# Mutational analysis of a nanobody designed against a MIP18 family-like protein

The target was a MIP18 family-like domain-containing protein from Acidobacteriota.

Target sequence: MLTEERVWEALATVMDPEIPFSIVDLGLVYGVWVLPPDAVKVQVTLTVRGCPLIHRITDDIREAVSRHTGAKQVAVEVVWDPPWNPAMASPEVQKRMGWA

Starting nanobody, numbered sequentially rather than by an antibody scheme: QVQLVESGGGMVQPGGSLRLSCAASGFAFKYQWMSWVRRAPGKGPEWVSTINGSGSLISYAESVEGRFTISRDNAKNTLYLQMNSLKPEDTALYYCAKAFFFGGSIEFDYWGQGTQVTVSS

The two are predicted to dock like this:
Amino acid sequence: MLTEERVWEALATVMDPEIPFSIVDLGLVYGVWVLPPDAVKVQVTLTVRGCPLIHRITDDIREAVSRHTGAKQVAVEVVWDPPWNPAMASPEVQKRMGWA
Amino acid sequence: QVQLVESGGGMVQPGGSLRLSCAASGFAFKYQWMSWVRRAPGKGPEWVSTINGSGSLISYAESVEGRFTISRDNAKNTLYLQMNSLKPEDTALYYCAKAFFFGGSIEFDYWGQGTQVTVSS
């Protein structure tokens, strides 16, 4: 069943290619919307603007969400405002990275 | 369906304290940016505070900073606002809101019915 919770579970499997944590744990996912009957919109940012791996990350998001939820359409919107900063990451990530 | 139910409001004297709660359901609360917003009599909505899903990033309006503390319990799907050193100008209907970003600004797509806070001698 396509649900917001299942979309978040799928996103938790998508890893940042440079920082060894999921995009969820890093706080890179700014929003998730389930659009019935079978569409999903994901709003995401990246740790640096101009990342050459942007298409890899957006493809990974689409693939993970489609596979985990069966969604037929997955729109990934990359946004830069507000800019990501390390305080957006989970407390565990901040501790393990020495950012806190 | 998204539901947000605020509670904990009441009447209190200046300098008093109240703790507001918001019970959330129908969405993935633990990942969601959440806000408190208030509406004083005869005025439009005023943003009070915002907290991200993990609780690692918190911000406050200048008018409440140092007096109010936002927190969340993701195991209970509950958002809190501890309000200390209350002033008459804090009198308002307080809403729990599901927040998102649009054009760099924080916006709200769902609100509760609100809980009334009245500060008067």

All structures and all gains or losses in binding were computed, and none was checked by experiment.

## L57V

The CDR2 mutation L57V was far superior to the starting design by the score. Leu57 had rested against target Met88, whereas Val57 lay against both Ala87 and Met88. The shorter, β-branched side chain probably fitted this helical patch more closely. The mutant became the running best.

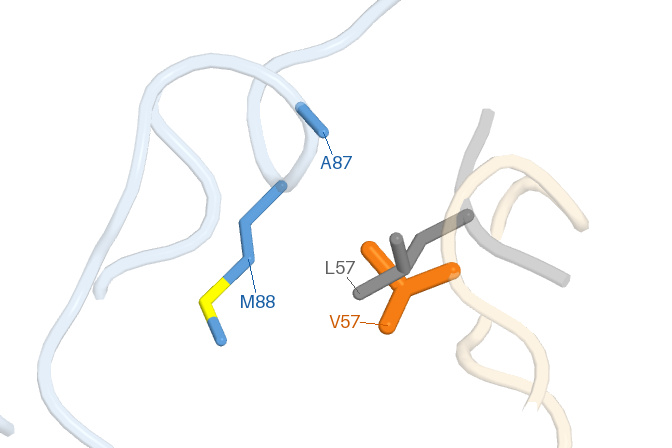
L57V beside target Ala87 and Met88, with the old side chain in gray, the new one in orange and target residues in blue. Dashes in these pictures mark polar contacts in a single prediction; some don't hold up in repeat predictions, and the text doesn't count them.

## F100R

In CDR3, F100R was predicted to be strongly deleterious and was discarded. Phe100 had packed against target Trp33, but the mutant could not be placed reliably, so the contacts of Arg100 were unknown. Trading an aromatic ring for a flexible, charged side chain may have removed an important nonpolar contact.

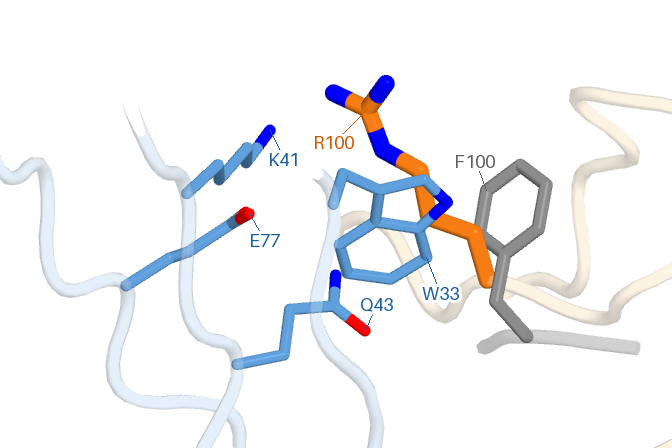
F100R with target Trp33, Lys41, Gln43 and Glu77.

## F27T and F100V

Combining F27T in CDR1 with F100V gave a mutant far inferior to the running best by the score. Thr27 formed a hydrogen bond to target Glu4, which Phe27 had only grazed, and Val100 still met target Trp33. Valine may have covered the indole ring less well than phenylalanine, but neither mutation was tested alone. Both were dropped.

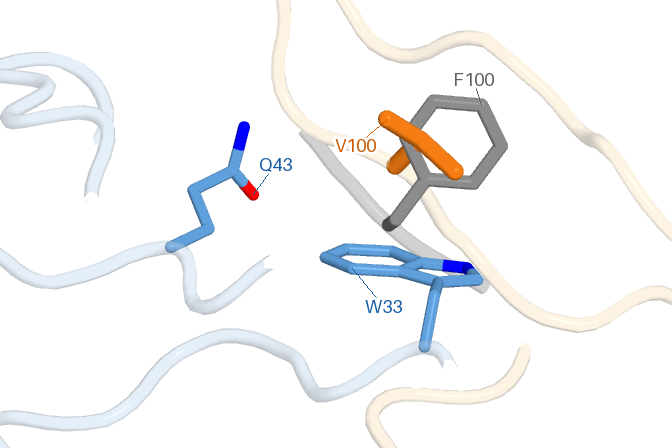
F100V with target Trp33 and Gln43.

## V57L and G104Y

The reversion V57L, paired with G104Y in CDR3, was predicted to be highly deleterious. Val57 had contacted target Ala87 and Met88, and Gly104 had just reached target Asp81; the mutant gave no dependable binding geometry. Leucine had already fared poorly against valine at position 57, so the reversion plausibly contributed, while the effect of tyrosine remained unresolved. The running best was unchanged.

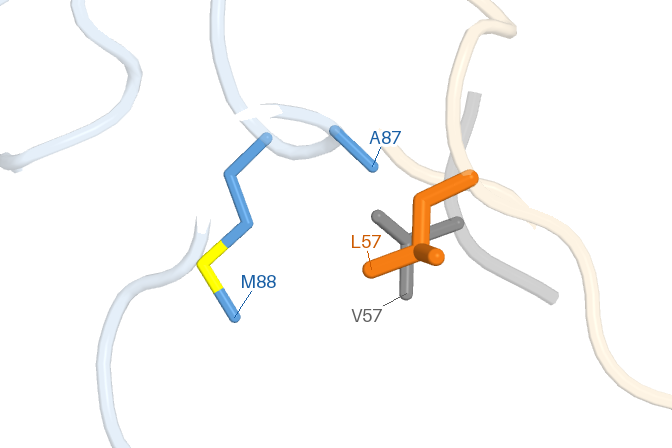
V57L with target Ala87 and Met88.

## S54F

By the score, the CDR2 mutant S54F was far superior to the running best. Ser54 had made only glancing contact with target Ala89 and Pro91, while Phe54 spread across Asp25, Ala89, Ser90 and Pro91. The ring probably buried surface that serine was too small to cover, and proline is a common partner for aromatic side chains. S54F was carried forward with L57V.

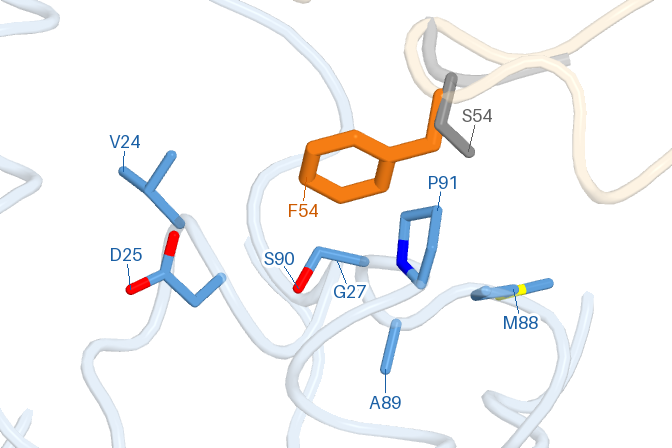
S54F with target Val24, Asp25, Gly27 and Met88 through Pro91.

## F54I

At the same position, F54I was predicted to be deleterious. Ile54 lost the contact with target Asp25 and only skimmed the stretch from Ala87 to Pro91. Hydrophobicity alone therefore seemed insufficient, and the site apparently favored the reach and flat face of a ring. Phe54 was retained.

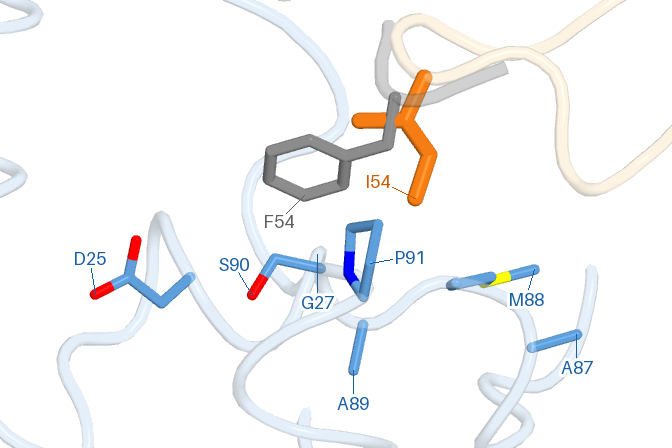
F54I with target Asp25, Gly27 and Ala87 through Pro91.

## A28V and S56G

Together, A28V in CDR1 and S56G in CDR2 were predicted to be beneficial. Val28 preserved the backbone hydrogen bond to target Glu4 and the contact with Trp8, and added packing against Glu4 and Glu5. Gly56 gave up the hydrogen bond from serine to the target Ala87 backbone, leaving only a marginal contact.

Nearby, binder Asn52 gained a hydrogen bond to the backbone of target Met88, and binder Phe54 reached target Val24. Fuller coverage of the N-terminal helix, a resettling of CDR2 around glycine, or both could have produced the gain. The two mutations entered the running best.

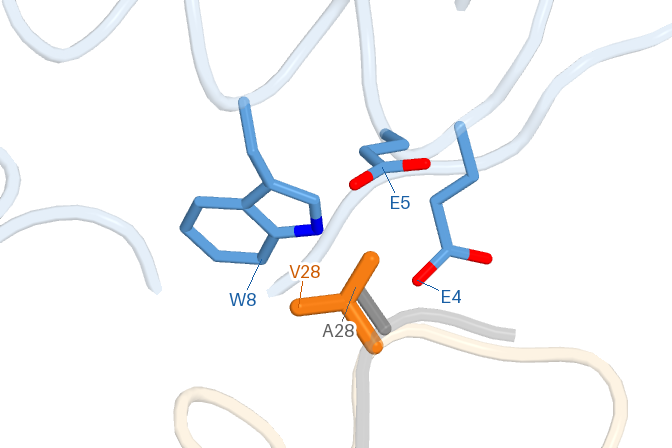
A28V with target Glu4, Glu5 and Trp8.

## N52P and G56D

The CDR2 double mutant carrying N52P and G56D was far inferior by the score and was not kept. Pro52 lost the hydrogen bond to target Met88 and made no persistent contact, and binder Phe54 no longer reached target Val24. Asp56 did form a main-chain hydrogen bond with the backbone of target Ala87. Proline cannot donate a hydrogen bond, and both mutations restrict the backbone, so either may have disturbed the loop.

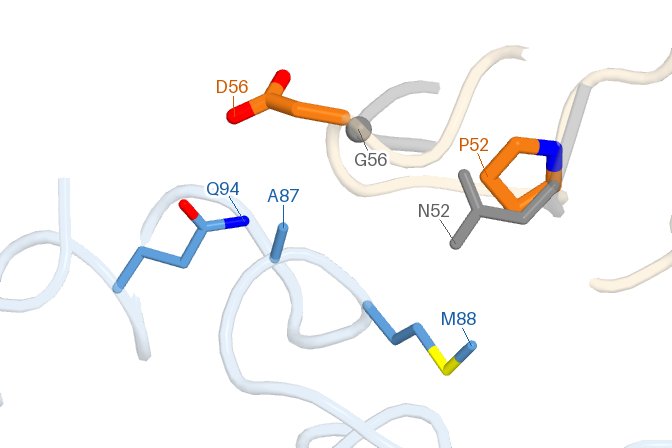
G56D and N52P with target Ala87, Met88 and Gln94.

## N52Y

A deleterious effect was predicted for N52Y. In place of the hydrogen bond to target Met88, Tyr52 bonded to the backbone of Gly27 and Val29 and packed against Gly27, Tyr30 and Met88. Binder Trp33 gained contact with target Pro82, but binder Phe101 lost target Tyr30. The bulky ring may have competed with Phe101, so that its new contacts did not repay those it displaced. Asn52 stayed in the running best.

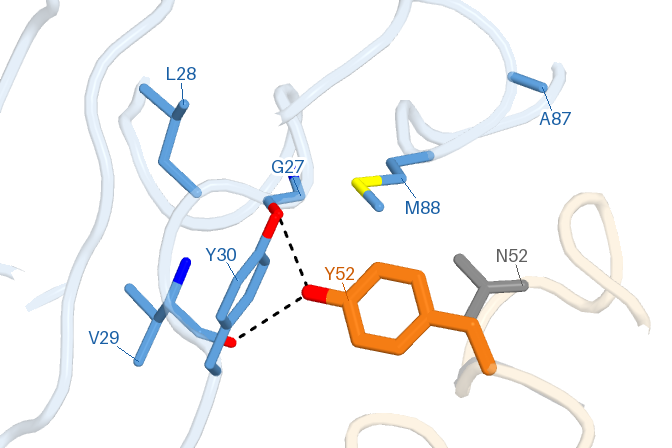
N52Y with target Gly27 through Tyr30, Ala87 and Met88.

## F27M and F101I

The mutant combining F27M with the CDR3 mutation F101I was inferior by the score and was set aside. Met27, like Phe27, only brushed target Glu4. Ile101 maintained the packing against target Tyr30 and Pro82 and the backbone hydrogen bond to Gln43. Target Glu4 lost its hydrogen bond with the binder Val28 backbone but gained one with binder Gln32. These modest changes did not clearly explain the outcome.

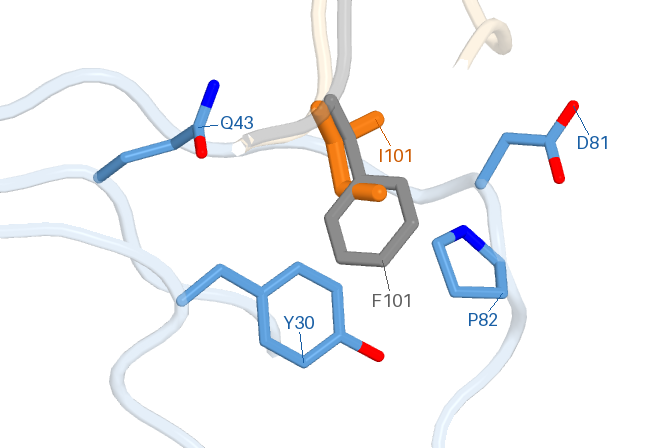
F101I with target Tyr30, Gln43, Asp81 and Pro82.

## F27N

F27N was predicted to be neutral. Asn27 replaced the faint contact with target Glu4 with a hydrogen bond and packing at Glu5. Binder Asp109 also came against target Trp33, while the hydrogen bond from the Val28 backbone to target Glu4 disappeared. The gains and the loss may have roughly cancelled, and the running best kept Phe27.

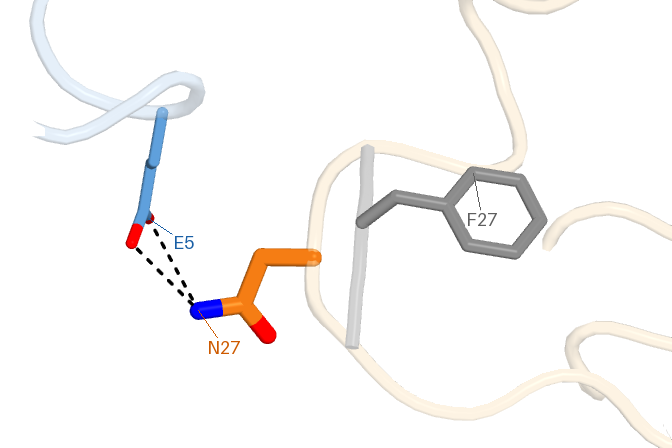
F27N beside target Glu5, with the previous binder superimposed on the new pose.

## F101K

Relative to the running best, F101K was inferior by the score. Phe101 had packed against target Tyr30 and Pro82 and bonded through its backbone to Gln43, whereas Lys101 held no lasting contact. A charged, flexible side chain was probably a poor match for the surface formed by those two rings. The mutation was rejected.

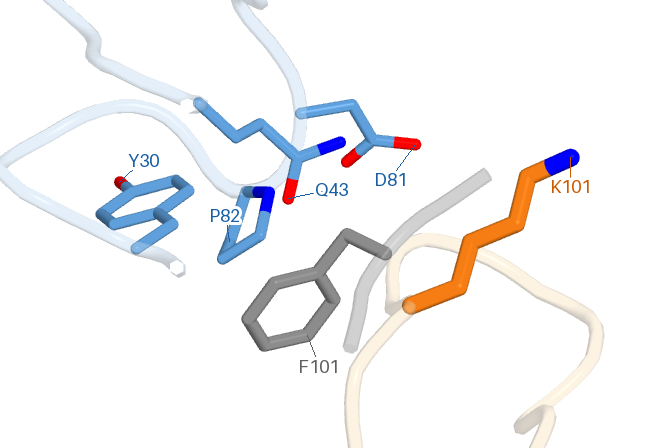
F101K with target Tyr30, Gln43, Asp81 and Pro82.

## F101I

On its own, F101I was predicted to be deleterious. Ile101 kept the backbone hydrogen bond to target Gln43 and the contact with Pro82, but here it lost Tyr30. This mutation could thus have accounted for the earlier decline alongside F27M. Because that double mutant had retained Tyr30, the quality of aromatic packing probably mattered more than the mere presence of a contact. Phe101 was kept.

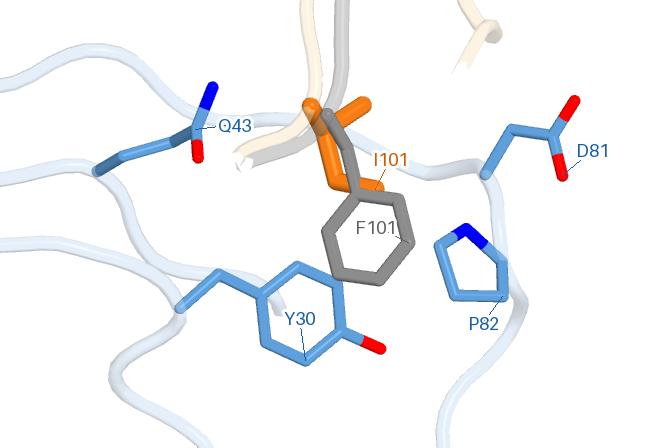
The single mutation F101I with target Tyr30, Gln43, Asp81 and Pro82.

## S105Q

The CDR3 mutant S105Q was about level with the running best by the score and was not adopted. Neither Ser105 nor Gln105 engaged the target consistently, so exchanging one polar side chain for another presumably left the interface undisturbed.

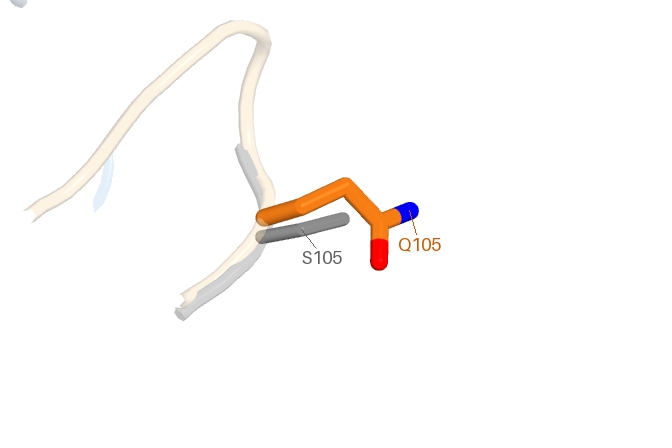
S105Q, with no target residue near enough to be drawn.

## F102I

For F102I, the prediction was neutral, and Phe102 remained. Neither phenylalanine nor isoleucine made a stable target contact at this position. Unlike its CDR3 neighbors Phe100 and Phe101, this ring appeared to contribute little to modelled binding.

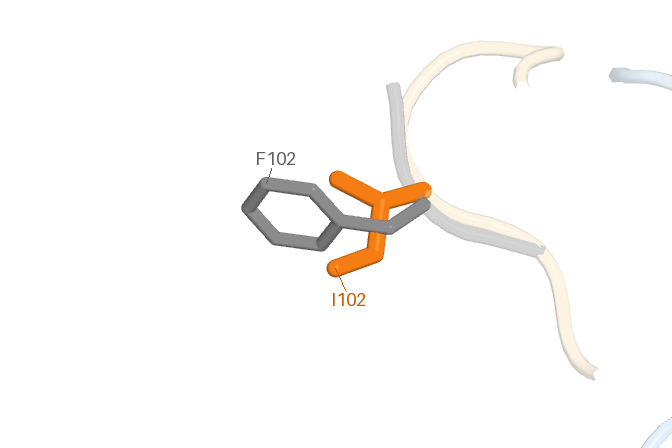
F102I, with no target residue close enough to show.

## F27R

Introducing a positive charge with F27R was predicted to be neutral. Where Phe27 had scarcely reached target Glu4, Arg27 lay against Glu5 and formed a salt bridge with it. As with F27N, binder Asp109 gained packing against target Trp33, and the Val28 backbone lost its hydrogen bond to target Glu4. That loss, or the cost of desolvating the charges, may have offset the salt bridge. The mutation was not carried forward.

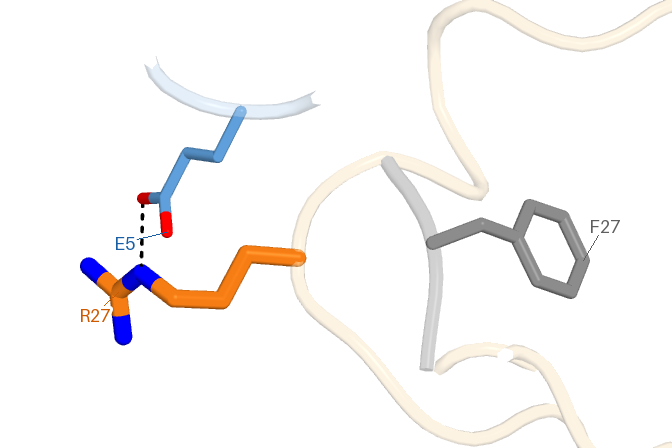
F27R beside target Glu5, with the previous binder superimposed on the new pose.

## The design carrying A28V, S54F, S56G and L57V

The best design overall combined A28V, S54F, S56G and L57V. It was far superior to the starting nanobody by the score, and its interface was predicted with confidence.

Final sequence: QVQLVESGGGMVQPGGSLRLSCAASGFVFKYQWMSWVRRAPGKGPEWVSTINGFGGVISYAESVEGRFTISRDNAKNTLYLQMNSLKPEDTALYYCAKAFFFGGSIEFDYWGQGTQVTVSS

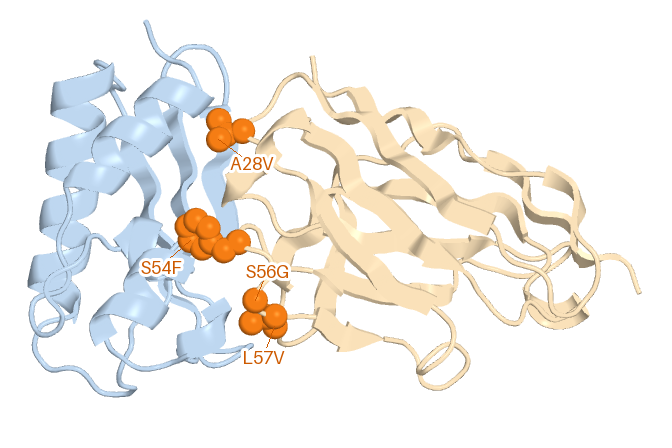
The whole final complex, with the target in pale blue, the binder in pale orange and side chains that differ from the start as orange spheres.

## What the predictions favored

The largest predicted gains came from nonpolar side chains of suitable shape in CDR2. Position 54 favored an aromatic ring over target Val24, Asp25 and Ala89 through Pro91, and position 57 favored a compact valine against target Ala87 and Met88. Position 52 was best served by a small polar asparagine bonded to the target Met88 backbone. Gly56 and Val28 were favored as a pair, with valine covering target Glu4, Glu5 and Trp8.

In CDR3, the predictions favored phenylalanine at position 100, against target Trp33, and at position 101, against target Tyr30 and Pro82. Three unmutated binder residues completed the interface: Tyr31 lay against target Trp8 and Val24, the binder's own Trp33 met target Tyr30 and Met88, and Asp109 hydrogen-bonded to target Trp33.

The predictions argued against replacing Phe100 or Phe101 with a positive charge, against isoleucine at 54 or 101, and against the extra bulk of tyrosine at 52 or leucine at 57. Val100, Pro52, Asp56 and Tyr104 appeared only in deleterious pairs and remained suspect. Single mutations at 27, 102 and 105 brought no predicted benefit, even when they added a hydrogen bond or salt bridge. Overall, the modelled interface favored close nonpolar and aromatic fit over additional polar contacts.